Interviewer: What is the target?

Designer: An Up-regulated in Daf-2 domain-containing protein from an unclassified Caulobacter, possibly just one domain of it.

Interviewer: The target sequence is MAHILYAVANATGMSAYLDSIEHSEDDCAIAALGVTHTGGGDNNWIFLPDCSDSRYWADHHITIKADNGAWVVSFWVNDDEGQTLYWSDFNGYSTEHPVPESKDVTDCTLMIVLENGSPKVIWRPW

The starting minibinder is MDDYDPDVERANRGAGSREEYAAVVDRRLELHRDAAAGDSDRARRLRKFLKFFRRVALEEWDRRNA

Folding the sequences together gives this model.
Amino acid sequence: MAHILYAVANATGMSAYLDSIEHSEDDCAIAALGVTHTGGGDNNWIFLPDCSDSRYWADHHITIKADNGAWVVSFWVNDDEGQTLYWSDFNGYSTEHPVPESKDVTDCTLMIVLENGSPKVIWRPW
Amino acid sequence: MDDYDPDVERANRGAGSREEYAAVVDRRLELHRDAAAGDSDRARRLRKFLKFFRRVALEEWDRRNA
């Protein structure tokens, strides 16, 4: 079952770029205080990649990087955890940040915030 | 050429009042007015998400300026 990201909001005050390794057609700039992929229609959503371990992560993730280099987040869906969203605050694989409420929820949104200088990913169902 | 926007730069520094910051956020949200209009399930979900985004952005401003 495909996991679909219907909107991404950038609440950090810094412009950023979303890079989807597996689906480069989803790549986009995200303005400071901006929201992407809101218009509807074909290809106006983002496929969330599936990745169950670090061996496959290089080809199966999405990053969002601040244009000024101040932060990065990476995220993917882990099939071994009941299709649960994970994220990391660096350009790499980690199991430190599962989002348990995302389990088996295919339609969702993400928002990036800075809390005390560190990026956090906020997940919500669509 | 850099895509400089003075309102965004002001928001990044946390200058001004909460009302000025809210106005910047609201201008950004206006870009989605057409997509969020109407009675479709998608439009209703988008309005809910944009309202949530507005709340989070203002709460972050409040934390920075506490």

Where does it sit?

Designer: Against largely hydrophobic strands bearing the target's Ala9, Leu33, Val35 and Met111, and the neighbouring loops. The binder's third helix supplies most of the contacts. All structures and binding effects here are computed, not measured, and may be mistaken.

Interviewer: What does Val25Met, in the binder's second helix, do?

Designer: Predicted affinity is about the same, so the starting design remains the current lead. Valine only grazes the target's Leu33, and the longer methionine settles against it, but the binder's Leu50 loses the target's Val35. The gains and losses may cancel.

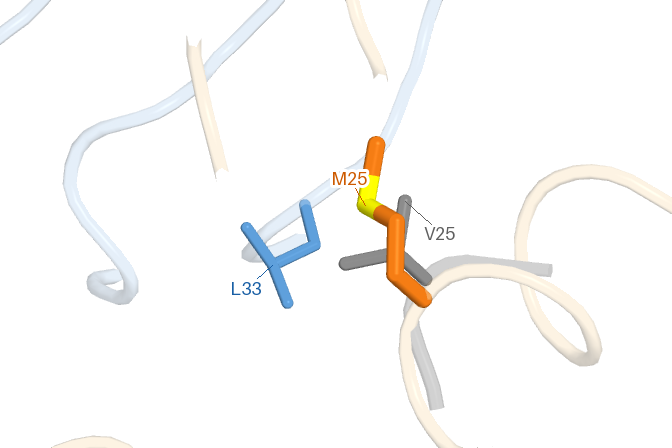
Val25Met beside the target's Leu33, with the old side chain gray, the new one orange and target residues blue. In every panel, a dashed line is a polar contact in that particular model; only those that persist from model to model count as bonds in the text.

Interviewer: And Phe53His, in the third helix?

Designer: It makes a better predicted binder and becomes the current lead. Histidine keeps phenylalanine's contacts with the target's Ala9, Ala11, Leu33, Val35 and Met111, and adds a hydrogen bond to the Leu33 backbone. A ring that both fills the space and offers a polar nitrogen probably suits this spot.

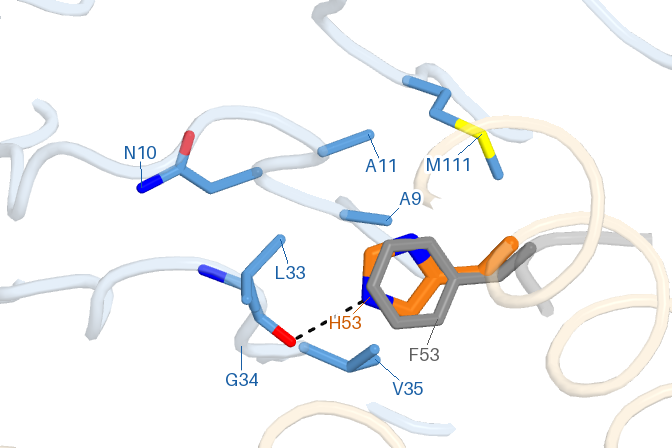
Phe53His among the target's Ala9, Ala11, Leu33, Val35 and Met111.

Interviewer: What about its neighbour, with Phe52Asp?

Designer: Predicted affinity hardly moves, and the current lead stays. Phenylalanine lies against the target's Met111, Ile122 and Arg124, while aspartate just brushes Met111. The ring's contacts seem dispensable.

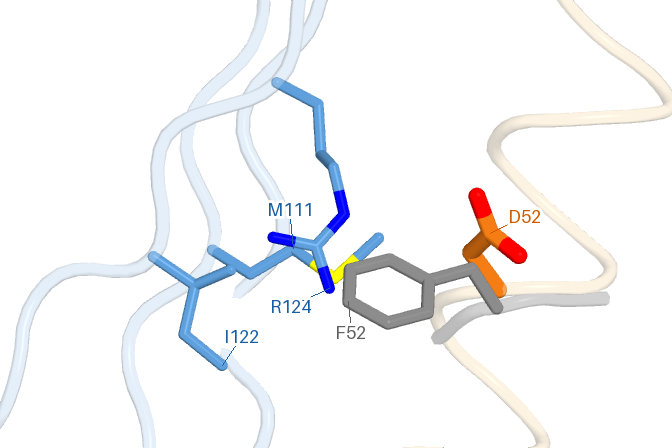
Phe52Asp near the target's Met111, Ile122 and Arg124.

Interviewer: How does Arg28Tyr fare in the second helix?

Designer: It is a far poorer predicted binder. Both side chains touch the target's Ala31, Leu33 and Gly34, but only arginine hydrogen-bonds to the Ala32 backbone. Losing that bond, or arginine's charge and flexibility, may be the cost.

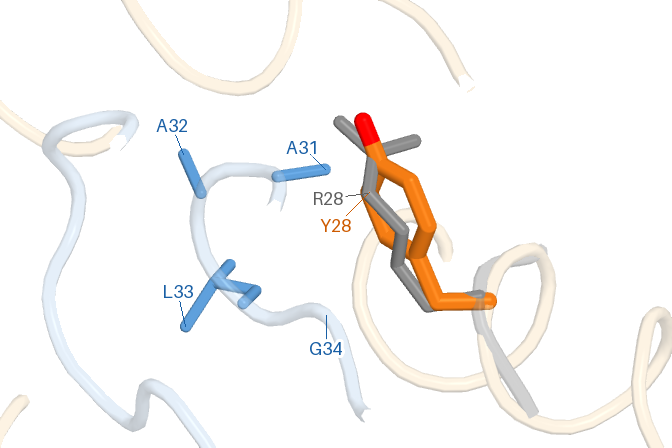
Arg28Tyr alongside the target's Ala31, Ala32, Leu33 and Gly34.

Interviewer: And Leu50Asn, in the third helix?

Designer: Predicted affinity is lower. Leucine rests on the target's Val35, whereas asparagine finds no lasting partner. A shorter, polar side chain presumably covers that hydrophobic surface less well.

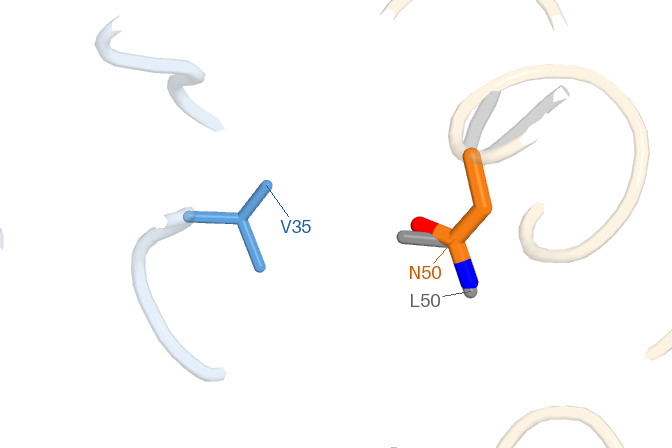
Leu50Asn near the target's Val35.

Interviewer: What happens next door, with Phe49His?

Designer: Predicted affinity is much lower. Phenylalanine spans the target's Ala7, Val8, Ala9, Val35, Thr109 and Met111, and histidine retains only Ala7 and Thr109. Unlike at binder position 53, it gains no hydrogen bond, and this patch seems to need a larger, more hydrophobic ring.

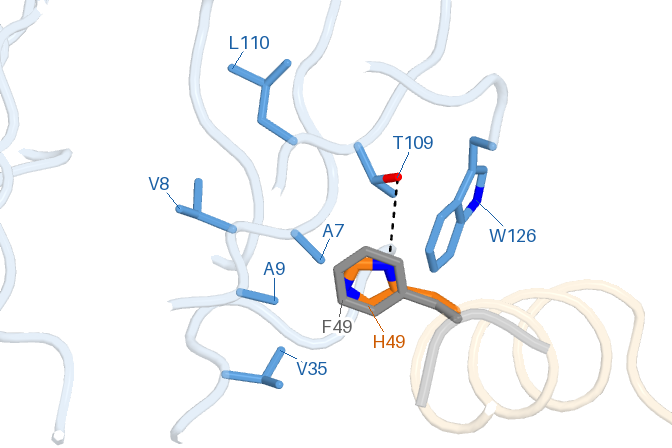
Phe49His with the target's Ala7, Val8, Ala9, Val35 and Thr109.

Interviewer: This round combines Asn12Gln, Val25Leu, His32Leu and His53Ile, across all three helices. What comes of it?

Designer: A far poorer predicted binder, with no reliable placement on the target. In the current lead, Asn12 and His53 hydrogen-bond to the target backbone at Gly13 and Leu33, Val25 touches Leu33, and His32 meets Val35 and Thr38. Isoleucine cannot make His53's side-chain bond, but no single mutation can be blamed.

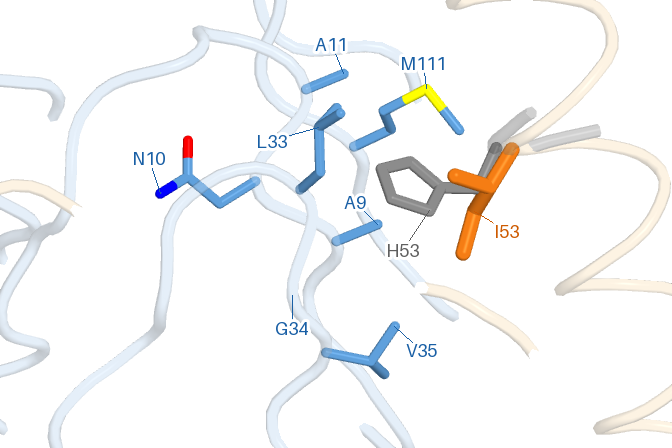
His53Ile with the target's Ala9, Ala11, Leu33, Val35 and Met111.

Interviewer: What about Arg45Tyr, in the third helix?

Designer: Predicted affinity ends up far lower. Arginine leans on the target's terminal Trp126 and hydrogen-bonds to its backbone. Tyrosine touches Trp126 and Thr109 but loses the bond. A positive hydrogen-bond donor may suit this end of the chain better than a ring.

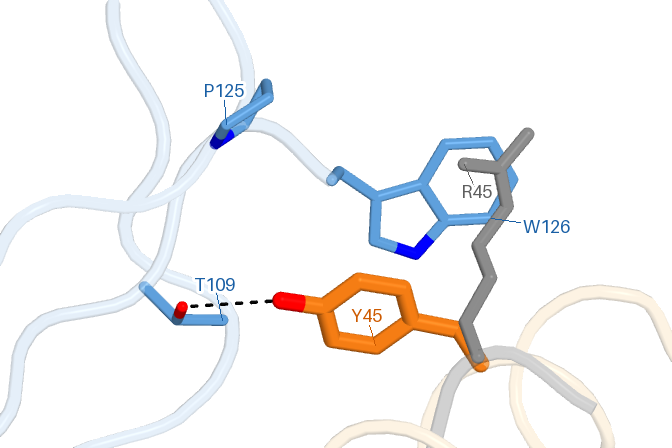
Arg45Tyr beside the target's Thr109 and Trp126.

Interviewer: And Val8Ser, Ala11Leu, Glu30Ala and Phe52Leu together?

Designer: Predicted affinity is higher, and all four enter the current lead. In the first helix, Ser8 trades valine's contact with the target's Gly13 for a hydrogen bond to the Ala32 backbone. The binder's Leu11 reaches Gly13, Ala32 and Leu33, where alanine had no stable contact. Position 30, in the second helix, stays clear of the target, and Leu52 keeps Met111 and Arg124 but gives up Ile122. The credit belongs to the group.

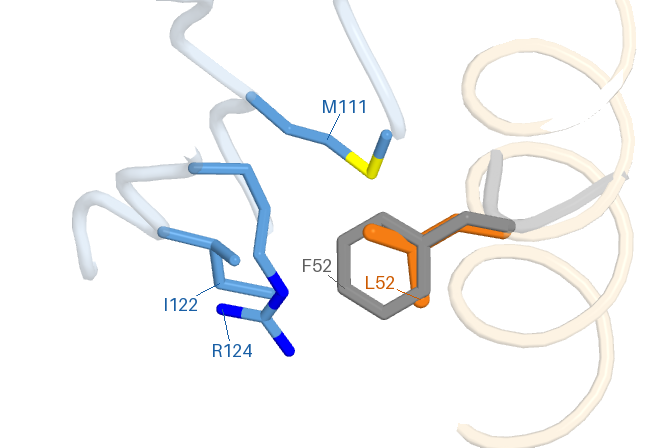
Phe52Leu near the target's Met111, Ile122 and Arg124.

Interviewer: What if one is reversed, with Leu11Ala?

Designer: It is an essentially equal predicted binder, and the current lead keeps leucine. Alanine loses the target's Ala32 but still touches Gly13 and Leu33. Leucine therefore seems unnecessary for the previous gain.

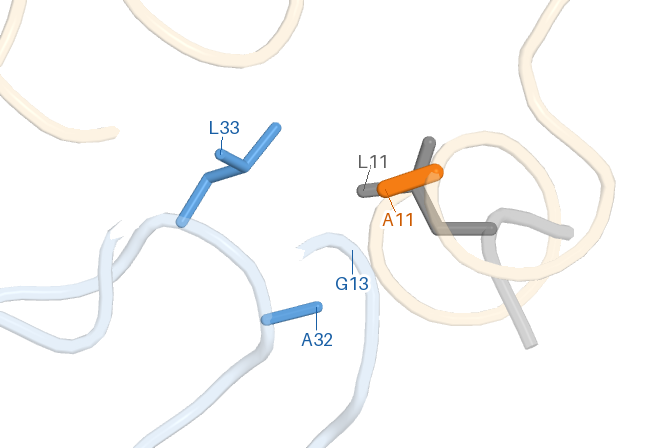
Leu11Ala with the target's Gly13, Ala32 and Leu33.

Interviewer: What does Asn12Ala do, also in the first helix?

Designer: It gives a better predicted binder and is carried forward. Asparagine's hydrogen bonds to the target's Ser15 give way to a simple contact with Gly13, and the binder's Leu11 loses its contacts. Meanwhile the binder's opening loop engages: Met1 hydrogen-bonds to the target's Thr36, and Asp2 and Asp3 to the Ala29 backbone. The smaller side chain may allow this rearrangement.

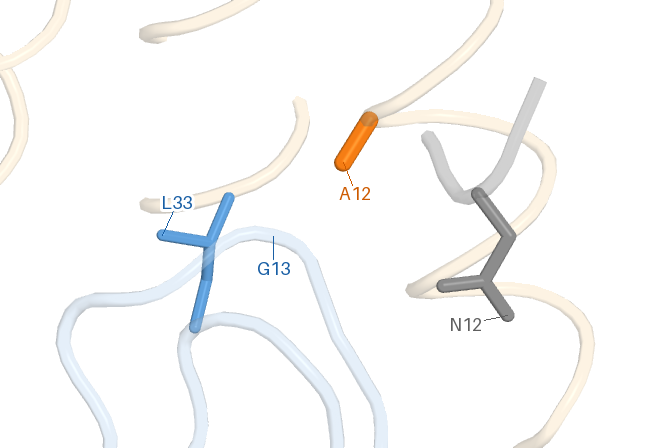
Asn12Ala near the target's Gly13 and Leu33, with the old binder laid onto the new pose.

Interviewer: How about Asp2Leu, Ala12His, Val25Trp and Glu60Ile at once?

Designer: Predicted affinity is much lower, and the binder's position becomes too uncertain to read contacts. In the current lead, Asp2 bonds to the target's Ala29, Ala12 touches Gly13, Val25 meets Leu33, and Glu60, in the third helix, meets Val113. Extra bulk at positions 12 and 25 could crowd the interface, but the effects cannot be separated.

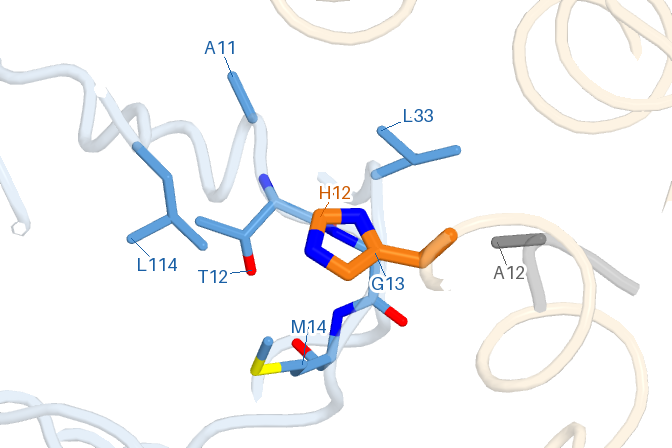
Ala12His near the target's Gly13, Met14 and Leu33, with the variant laid onto the earlier design's pose.

Interviewer: And Asp2His, in the opening loop?

Designer: Predicted affinity is roughly unchanged, so aspartate stays. Histidine also hydrogen-bonds to the target's Ala29 backbone, and adds a contact with Tyr17. The negative charge appears optional.

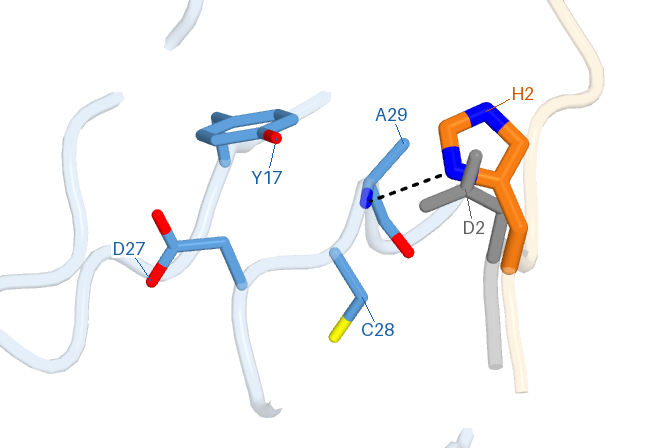
Asp2His beside the target's Tyr17 and Ala29.

Interviewer: Returning to the second helix, what about Val25Gln?

Designer: That is a much poorer predicted binder. Valine now sits against the target's Leu33, which glutamine scarcely reaches, and the binder's Asp3, Tyr4 and Ser8 lose contacts too. Since methionine is tolerated in the starting design, polarity is a likelier problem than length.

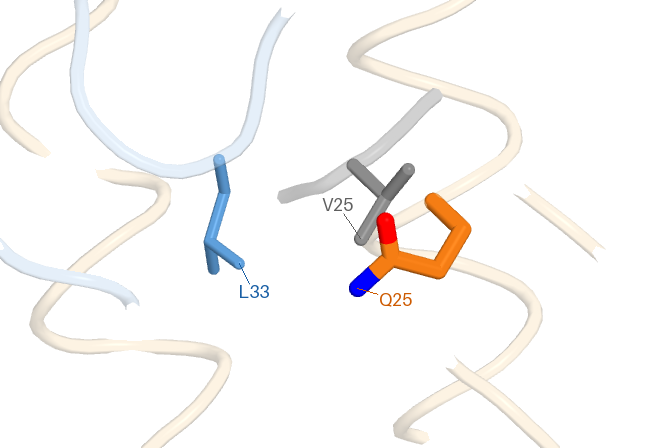
Val25Gln next to the target's Leu33.

Interviewer: What does Phe49Tyr do in the third helix?

Designer: Predicted affinity stays about level, and the current lead holds. Tyrosine keeps phenylalanine's contacts except the target's Val8, and hydrogen-bonds to the backbone of Ala9 and Leu110. The binder's Asp3, Tyr4 and Ser8 lose contacts, perhaps offsetting that. A six-membered ring seems to fit, with or without a hydroxyl.

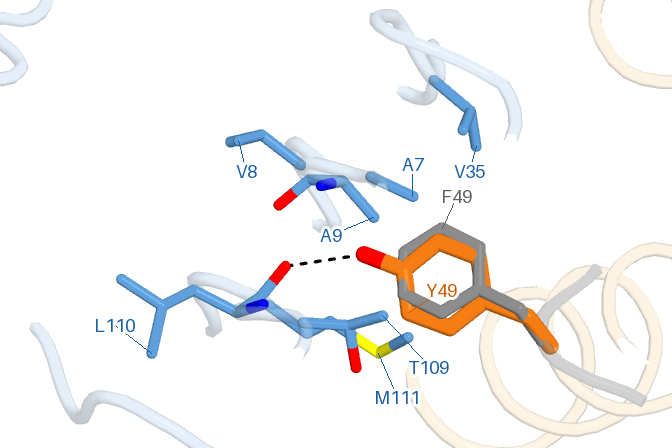
Phe49Tyr among the target's Ala7, Ala9, Val35, Thr109, Leu110 and Met111.

Interviewer: And Ala12Thr, Leu52Tyr, His53Tyr and Ala57Val together?

Designer: Predicted affinity is far lower. Thr12, Tyr52 and Tyr53 keep their predecessors' contacts, including the bond to the target's Leu33 backbone, and Val57, in the third helix, sits closer against the target's Ala11. Those contacts don't explain the drop. The binder's opening loop does lose hydrogen bonds to Thr36 and Ala29, perhaps because the larger side chains shift it.

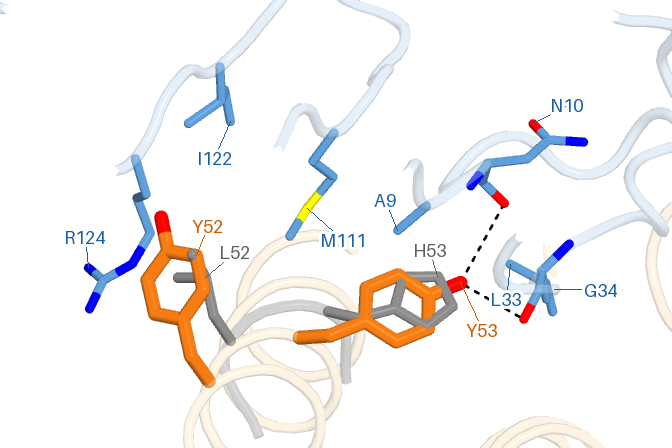
His53Tyr and Leu52Tyr near the target's Ala9, Leu33, Met111 and Arg124.

Interviewer: Which design is best overall?

Designer: The one carrying Val8Ser, Ala11Leu, Asn12Ala, Glu30Ala, Phe52Leu and Phe53His, a far better predicted binder than the start.

Its sequence is MDDYDPDSERLARGAGSREEYAAVVDRRLALHRDAAAGDSDRARRLRKFLKLHRRVALEEWDRRNA

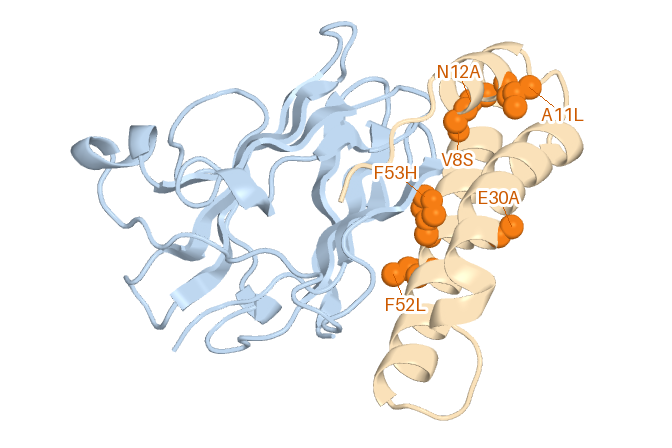
The whole final complex, with the target pale blue, the binder pale orange and side chains that differ from the start as orange spheres.

Interviewer: So what does this target want from a binder?

Designer: The predictions favor hydrophobic cover for its strands, combined with hydrogen bonds to its backbone. On the binder, that means phenylalanine or tyrosine at 49, leucine at 50 over the target's Val35, and histidine at 53, which both fills space and bonds to the target's Leu33. Position 25 prefers a moderately sized hydrophobic side chain. Arginine is favored at 28 and 45, and a small alanine at 12, which accompanies an engaged opening loop. Positions 2, 11 and 52 look more forgiving.

They argue against polar replacements at 25 and 50, histidine at 49, and tyrosine for either of those arginines. Changing several interface positions at once is also risky, and an added contact alone does not mean higher predicted affinity.